# A nanobody against a phage ABA sandwich domain

The surface this nanobody covers combines a largely hydrophobic patch of helices with neighboring strands, loops and the N-terminus. It belongs to a phage ABA sandwich domain-containing protein from Paenibacillus. All structures and changes in binding described here come from calculation, not experiment.

Target sequence: MRDVDMDRLVVVDVLQREEDMVAGEDFIGLKEPSGEIRVFKPSQSMDDAMEVAKYVHLFEDGYILHYIKGAFTQKWIWQISRVTEDGIQGFTSGDTPALAICMACLLKSGLKK

Starting nanobody: EVKLVESGGGLVQPGGSLRLSCAASGSDFPFILMGWYRQTPGKQRDLVADIFVTGRTNYGDSVKGRFTISRDNTKNTVYLQMNSLKPEDTAVYYCYGDDVDDEDYWGQGTQVTVSS

Folding the sequences together gives this model.
Amino acid sequence: MRDVDMDRLVVVDVLQREEDMVAGEDFIGLKEPSGEIRVFKPSQSMDDAMEVAKYVHLFEDGYILHYIKGAFTQKWIWQISRVTEDGIQGFTSGDTPALAICMACLLKSGLKK
Amino acid sequence: EVKLVESGGGLVQPGGSLRLSCAASGSDFPFILMGWYRQTPGKQRDLVADIFVTGRTNYGDSVKGRFTISRDNTKNTVYLQMNSLKPEDTAVYYCYGDDVDDEDYWGQGTQVTVSS
């Protein structure tokens, strides 16, 4: 999925702010309450990715971000894991920390209605 | 290596039902998008249905109301329940997956034939 398509999906399915979205071909803008439009790139910006993570309480709910070797691929990846009383369970991954966070927020939003 | 493996295709009479399954192997985590395309000889592949990791779905107009897509993120598997099948649904059905890192994958396809 292209970065801009990921950013759009985060706005719509995680933040539920489709009505505030201004979509360009290669960027997403969010209209703030002030009326100002800011560029929003959670797939590329750690500041924006962390904003999304805070919105869904990702790290407060016991998820961690770490750099780990994938069991199947044998490659080093950025992984989000869920820490529970039963142990550490891999949740999702990405090639960058921002992508891993975006994917985790998308997946977590699908777990709860 | 990531592979998509389809199952559940076959021959069915008009008005019948089939359930397609597609499992991803060689991937540690769910795809952000999974779905089904279909192709008849001499035509382009058409979207049948897809489903995001969030559960958001899209359907082709010709299958809306008859087909239902679902997924199991813990098994990295997508399902297509096909009801009220018509001769026009005869095609090769391809599983499709797209990951967070902009890599896409296609299955080998499974034949569905609706014939009286």
């Amino acid at each position: 999925m292209r970065d801009v398509d990921m950013d759009r999906l985060v706005v719509v399915d995680v933040l539920q702010r489709e009505e505030d979205m201004v979509a360009g071909e290669d960027f997403i803008g969010l209209k703030e309450p002030s009326g100002e439009i800011r560029v929003f790139k959670p797939s590329q910006s750690m500041d924006d990715a962390m904003e999304v993570a805070k919105y869904v309480h990702l790290f407060e709910d016991g998820y961690i971000l770490h750099y780990i070797k994938g069991a199947f691929t044998q490659k080093w990846i950025w992984q989000i894991s869920r820490v529970t009383e039963d142990g550490i369970q891999g949740f999702t991954s990405g090639d960058t920390p921002a992508l891993a966070i975006c994917m985790a927020c998308l997946l977590k939003s699908g777990l709860k209605k | 290596e990531v592979k998509l493996v389809e199952s559940g295709g076959g021959l069915v009479q008009p008005g019948g039902s089939l359930r397609l399954s597609c499992a991803a192997s060689g991937s540690d985590f769910p795809f952000i998008l999974m779905g089904w395309y279909r192709q008849t000889p001499g035509k382009q592949r058409d979207l049948v249905a897809d489903i995001f990791v969030t559960g958001r779905t899209n359907y082709g107009d010709s299958v809306k109301g008859r087909f239902t897509i679902s997924r199991d993120n813990t098994k990295n598997t997508v399902y297509l329940q096909m009801n009220s099948l018509k001769p026009e649904d005869t095609a090769v059905y391809y599983c499709y997956g797209d990951d967070v890192d902009d890599e896409d994958y296609w299955g080998q396809g499974t034949q569905v034939t609706v014939s009286s």

Numbering is sequential along each chain rather than by an antibody scheme. Every mutation is in the binder, and each variant is built from and compared with the running best.

## Pro30Gln/Ile32Pro

In CDR1, Pro30 touches target Leu107, while Ile32 lies against target Met1, Met6, Leu9, Met103 and Leu106. What comes of replacing both?

Predicted binding is improved, and both mutations are kept. Gln30 hydrogen-bonds to the target's Phe91 backbone, while Pro32 retains Met1 and Met103. Binder Asp28 gains hydrogen bonds to the target's Ala71 and Thr73 backbone, suggesting a repositioned loop. Neither mutation can be credited alone.

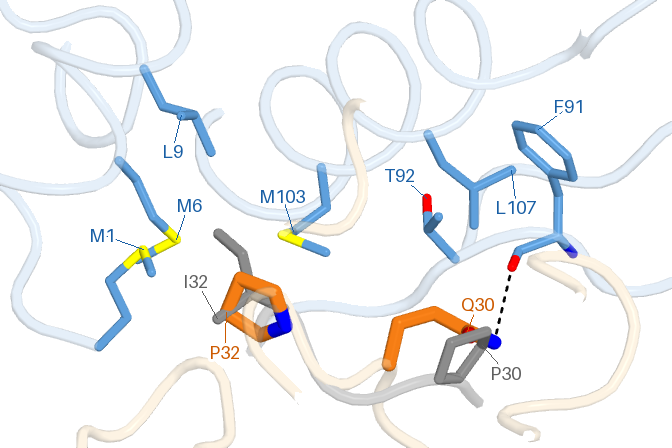
Pro30Gln/Ile32Pro near target Met1, Phe91, Met103 and Leu107, with old side chains gray, new ones orange and target residues blue. Dashes in these pictures mark polar contacts in a single prediction; the text goes by what most predictions agree on, which may be fewer bonds.

## Gly26Asn

Gly26 in CDR1 only grazes target Phe72. How does a polar side chain fare here?

The variant ranks lower. Asn26 reaches the ring, but an amide may be poorly compensated for shedding water against it.

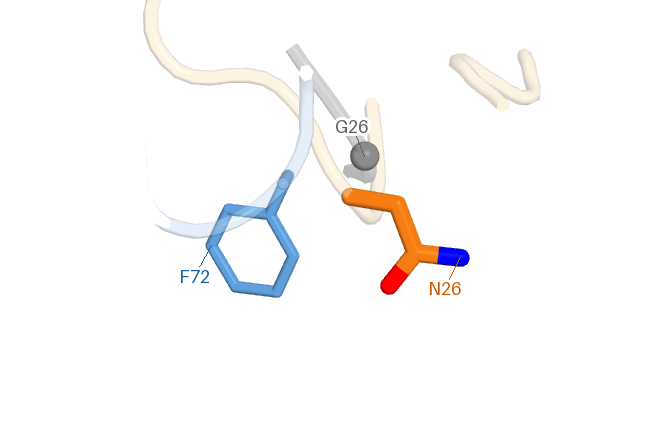
Gly26Asn beside target Phe72.

## Asp101Asn

Asp101 in CDR3 sits near the like charge of target Asp95. What if it becomes neutral?

The calculation favors the mutation, and it is carried forward. Asn101 only brushes target Asp95 and Leu99, so relief of repulsion is the likely reason. Binder Gln30 also gains a hydrogen bond to the target's Ser93 backbone.

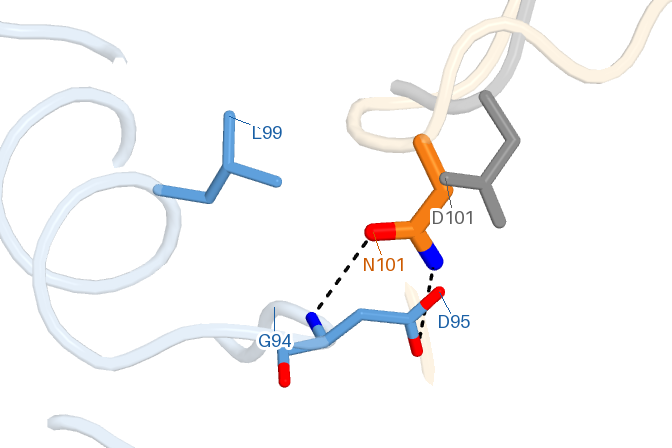
Asp101Asn with target Gly94, Asp95 and Leu99.

## Gly26Leu

Gly26 still makes only glancing contact with target Phe72. Does leucine suit the site?

It is predicted to be advantageous and joins the running best. Leu26 rests against Phe72, probably offering the ring a nonpolar surface that asparagine cannot.

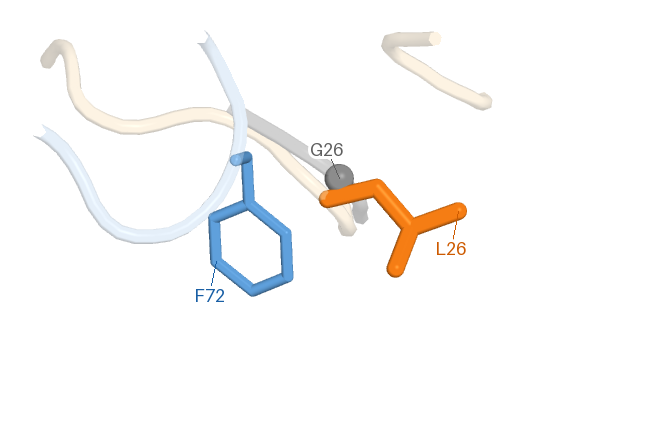
Gly26Leu beside target Phe72.

## Asn101Asp

In the current model, Asn101 hydrogen-bonds to both the side chain and backbone of target Asp95. What does restoring aspartate do?

Predicted binding is sharply reduced. Those bonds disappear and like charges meet again, supporting the idea that this site needs a donor and resists an acid.

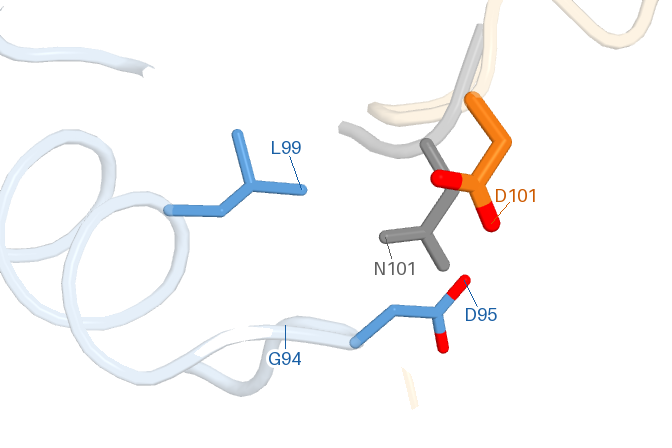
Asn101Asp with target Gly94, Asp95 and Leu99.

## Phe52Tyr

Phe52 in CDR2 leans against target Met1 and Leu9. Does adding a hydroxyl matter?

Predicted binding is essentially unchanged, and phenylalanine stays. Tyr52 touches the same residues, so the shared ring appears to do the work.

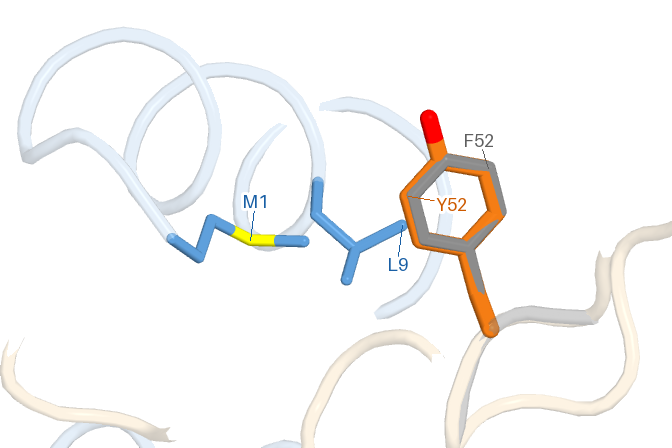
Phe52Tyr with target Met1 and Leu9.

## Leu26Arg

Leu26 contacts target Phe72. Can arginine take its place?

The calculation strongly disfavors it. Although arginine can stack with aromatic rings, Arg26 finds no lasting partner, and binder Asp28 loses hydrogen bonds to the target's Ala71 and Phe72 backbone. Leucine may help steady that stretch of CDR1.

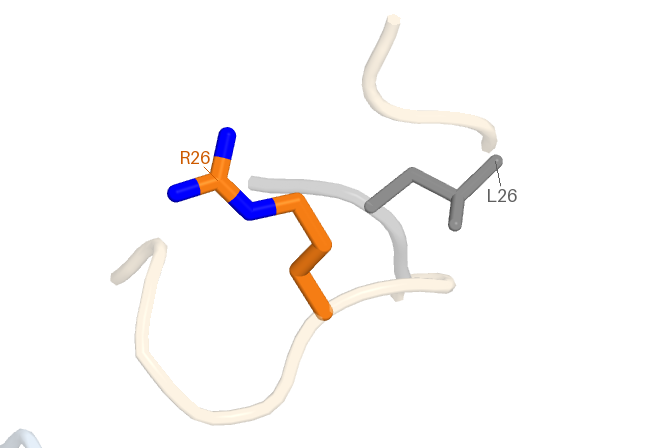
Leu26Arg, with the old binder laid onto the new pose.

## Asp99Leu

Asp99 in CDR3 forms a backbone-to-backbone hydrogen bond with target Met1. What follows from changing its side chain to leucine?

The variant ranks far lower. The bond survives, but binder Val100 loses target Met103, and binder Asn101 loses its bond to the Asp95 backbone. Aspartate may help shape CDR3, though its own contacts do not explain the result.

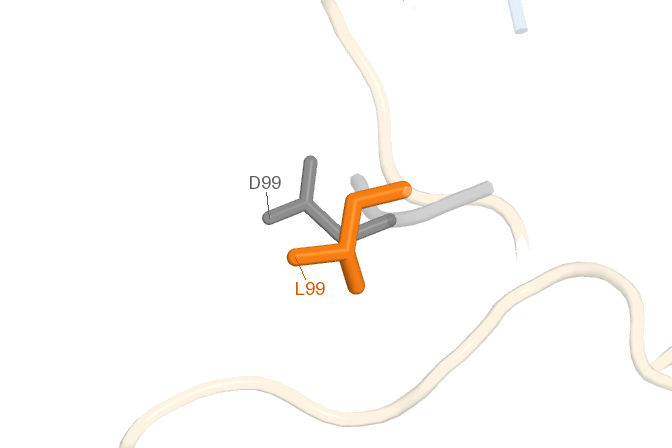
Asp99Leu in close-up.

## Asp28Tyr/Asn101Arg

Asp28 hydrogen-bonds to the backbone of target Ala71, Phe72 and Thr73, and to the Thr73 side chain, while Asn101 engages target Asp95. How do larger residues fare?

The pair is computed to be highly unfavorable. Tyr28 touches only target Gly90, and Arg101 makes no stable contact despite being opposite in charge to Asp95. Either loss could be responsible.

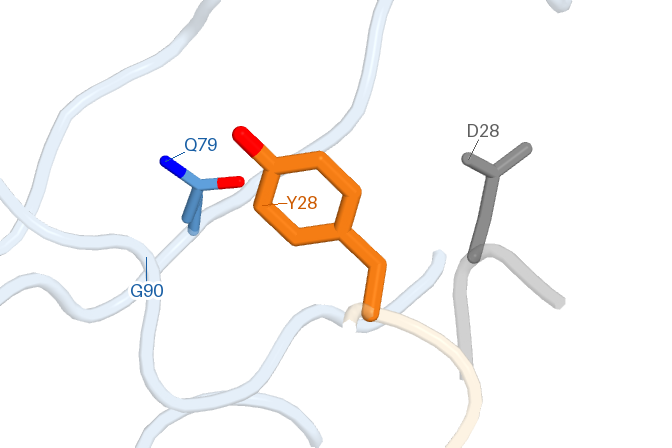
Asp28Tyr near target Gln79 and Gly90, with the old binder laid onto the new pose.

## Ser27Met/Gln30Thr

Ser27 skims target Phe72; Gln30 contacts target Thr92 and Met103 and bonds to the Ser93 backbone. What is the effect of changing both?

Predicted binding is greatly reduced. Met27 still only skims Phe72, Thr30 bonds to the target's Phe91 backbone instead, and binder Phe29 loses target Ile77, Ser93 and Gly94. CDR1 seems displaced, though either mutation could be the cause.

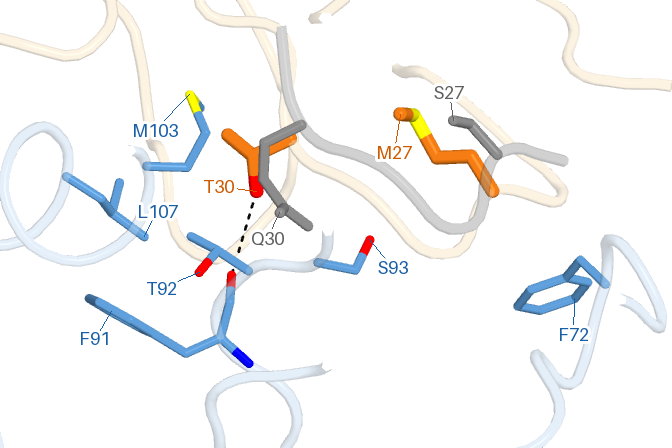
Ser27Met/Gln30Thr with target Phe72, Phe91, Thr92, Ser93 and Met103.

## Asp28Ser/Asn101Lys

Asp28 binds the target's Ala71–Thr73 loop in the model, and Asn101 meets target Asp95. Can serine and lysine fill these roles?

This variant ranks much lower. Ser28 has no persistent contact, and Lys101 merely brushes target Met1 and Asp95. The effects cannot be separated, but a positive charge again yields no salt bridge.

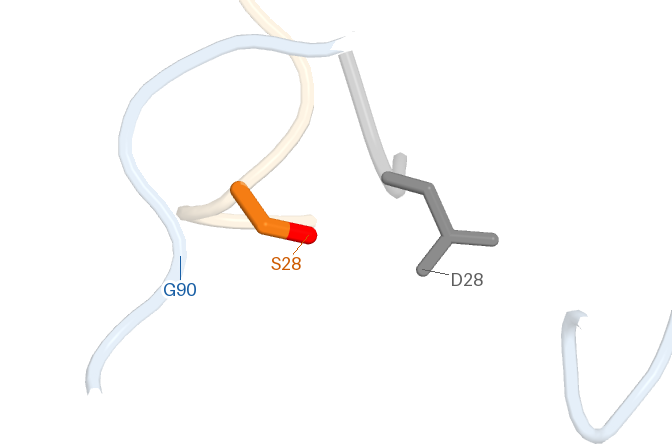
Asp28Ser near target Gly90, with the old binder laid onto the new pose.

## Asp28Pro

Besides its loop contacts, Asp28 touches target Gly70 and Ile77 and bonds through its backbone to target Ser93. What does proline do here?

The mutation is disfavored by the calculation. Pro28 holds no lasting contact, and binder Phe29 loses target Ile77 and Gly94. With only this position changed, the missing carboxylate is a likely cause, although proline also constrains the backbone.

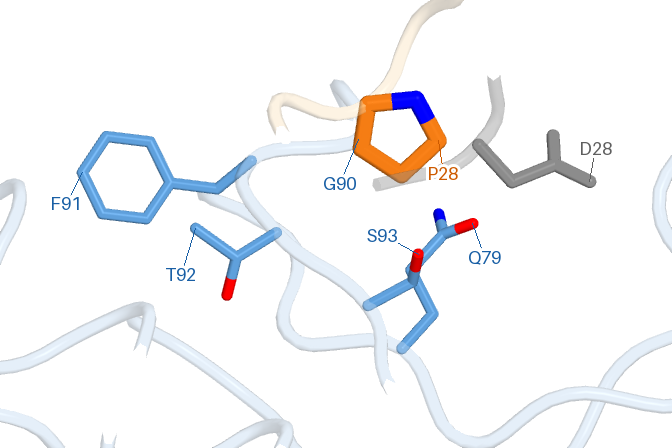
Asp28Pro near target Gln79 and Gly90–Ser93, with the old binder laid onto the new pose.

## Ser27Val/Asp102Trp

Ser27 lightly touches target Phe72, and Asp102 in CDR3 hydrogen-bonds to the backbone of target Met1 and Arg2. What happens with hydrophobic replacements?

Together they are predicted to be very damaging. Val27 adds no contact; Trp102 reaches target Met6 but lacks the hydrogen bonds. Binder Phe29 also loses contacts, as in the other variant altering Ser27, but neither mutation is isolated.

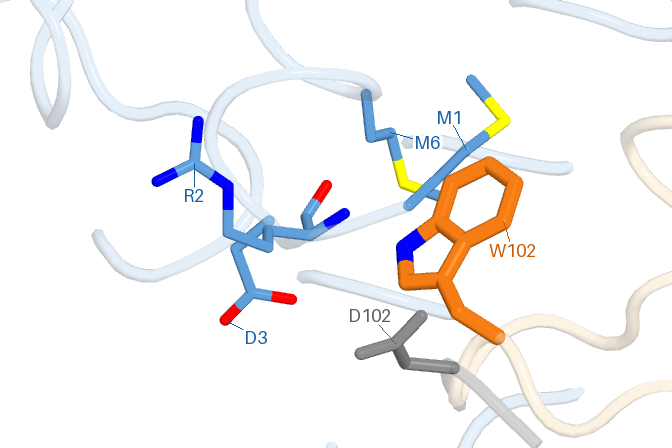
Asp102Trp with target Met1, Arg2, Asp3 and Met6.

## Asp28Thr

Asp28 accepts hydrogen bonds from the target's Ala71–Thr73 loop. Can threonine substitute?

The calculation heavily disfavors it. Thr28 moves to target Gln79 and Gly90–Thr92 and bonds to Ser93, while binder Leu26 leaves Phe72. The new contacts apparently cannot make up for releasing the loop.

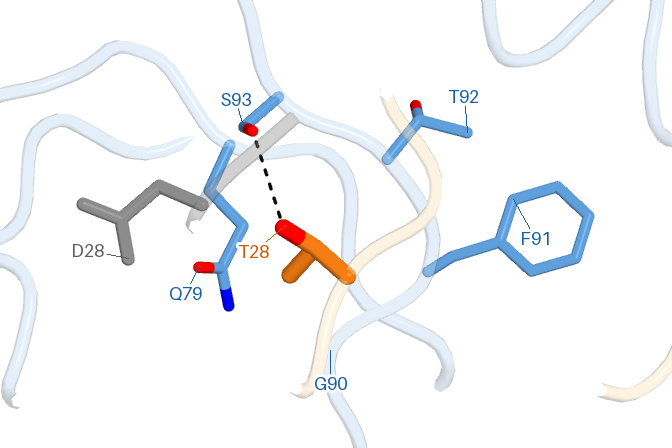
Asp28Thr near target Gln79 and Gly90–Ser93, with the old binder laid onto the new pose.

## Leu26Val

Leu26 lies against target Phe72. How does a shorter hydrophobic residue compare?

Valine is computed to be unfavorable. It still touches Phe72, so the contacts leave the difference unexplained; leucine's longer reach may fit the ring better.

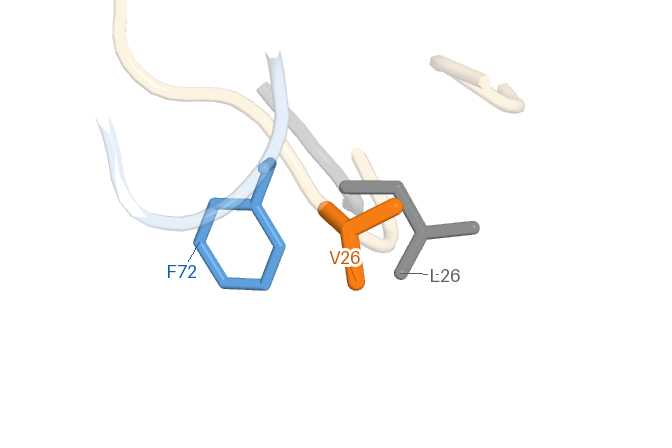
Leu26Val beside target Phe72.

## Asp28Lys

The carboxylate of Asp28 meets the target's Ala71–Thr73 backbone. What if the charge is reversed?

Predicted binding is markedly reduced. Lys28 only grazes target Phe91, and binder Phe29 loses its partners. Lysine's ammonium cannot accept hydrogen bonds, which probably leaves the loop unengaged.

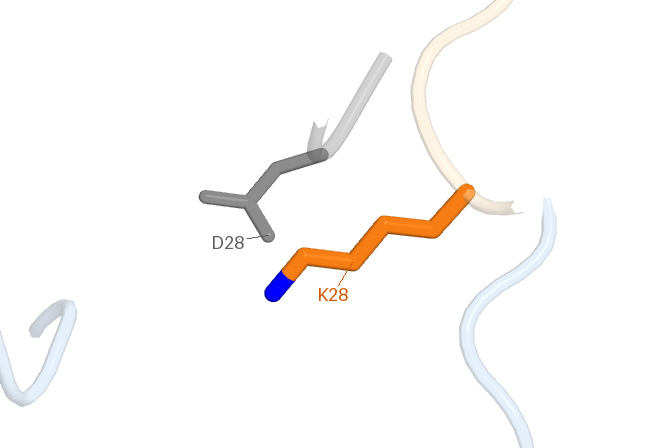
Asp28Lys, with the old binder laid onto the new pose.

## Asn101Tyr

Asn101 hydrogen-bonds to target Asp95. Will another neutral donor serve?

The variant ranks far lower. Tyr101 preserves the bonds to Asp95, but binder Gln30 loses target Thr92, Ser93 and Met103. The bulky ring may disturb CDR1, suggesting that size matters alongside hydrogen bonding.

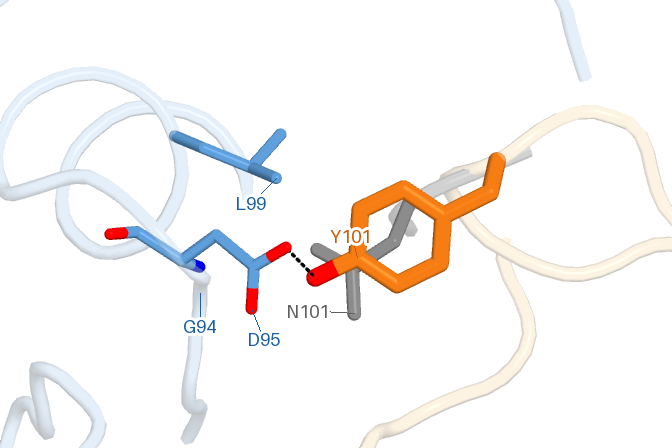
Asn101Tyr with target Gly94, Asp95 and Leu99.

## Asp102Tyr

Asp102 bonds to the backbone of target Met1 and Arg2. How does tyrosine fare?

It is predicted to be tolerated, with no clear gain, so aspartate remains. Tyr102 adds contact with target Met6 and Leu99 and a hydrogen bond to Asp3. Losing the original bonds, and that between binder Asp99 and target Met1, may offset these gains.

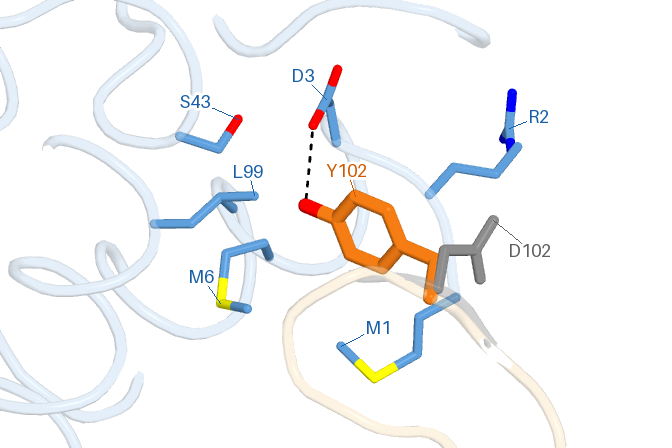
Asp102Tyr with target Met1, Arg2, Asp3, Met6 and Leu99.

## Val53Glu

Val53 in CDR2 sits against target Met103, Leu106 and Leu107. What does glutamate do there?

It is computed to be strongly unfavorable. The pose shifts, Glu53 meets target Thr92 and the Ser93 backbone, and binder framework residue Asn73 loses Leu107. The hydrophobic patch probably cannot accommodate a buried charge.

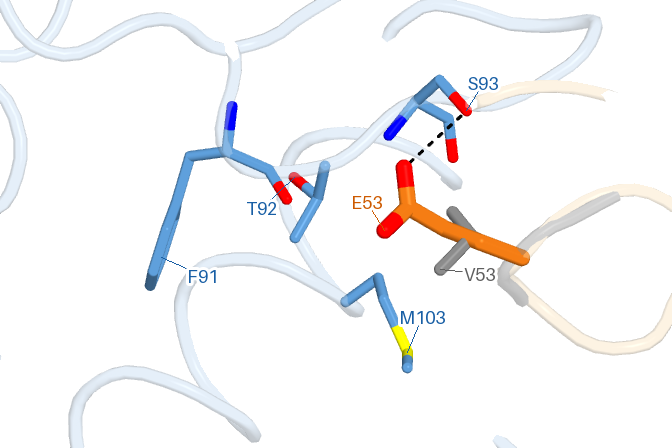
Val53Glu near target Phe91–Ser93 and Met103, with the old binder laid onto the new pose.

## The resulting design

The overall best carries Gly26Leu/Pro30Gln/Ile32Pro/Asp101Asn. It ranks far higher than the start, and its interface is predicted with confidence.

Final sequence: EVKLVESGGGLVQPGGSLRLSCAASLSDFQFPLMGWYRQTPGKQRDLVADIFVTGRTNYGDSVKGRFTISRDNTKNTVYLQMNSLKPEDTAVYYCYGDDVNDEDYWGQGTQVTVSS

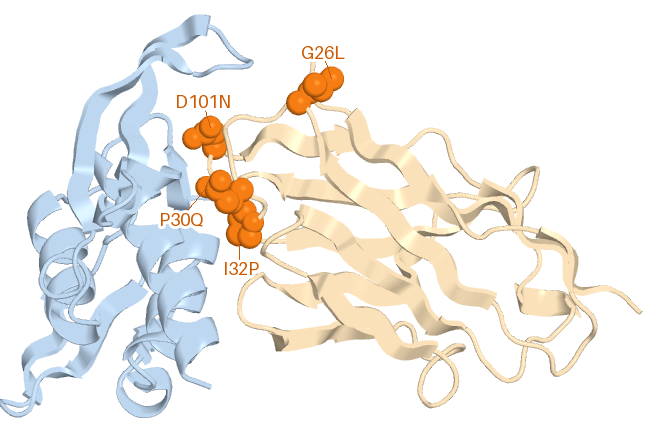
The final complex, with the target pale blue, the binder pale orange and side chains differing from the start as orange spheres.

## What the predictions favor

In CDR1, the predictions favor leucine at 26 against target Phe72 and aspartate at 28 facing the target's Ala71–Thr73 backbone. Binder Phe29 and Gln30 cover the strand around target Ser93, and Pro32 meets the target's methionines, although Gln30 and Pro32 were introduced only together.

In CDR2, they favor a nonpolar residue at 53 against target Met103, Leu106 and Leu107, and accept phenylalanine or tyrosine at 52. Binder Thr54 and Arg56 engage target Asp13 but were never varied.

In CDR3, Asp98, Asp99 and Asp102 hold the target's N-terminus, with tyrosine tolerated at 102, while Val100 touches target Leu99 and Met103. Position 101 does best with a small neutral donor facing target Asp95.

The predictions argue against replacing binder Asp28, polar or shorter side chains in place of Leu26, an acid at 53, leucine at 99, and an acid or bulky ring at 101.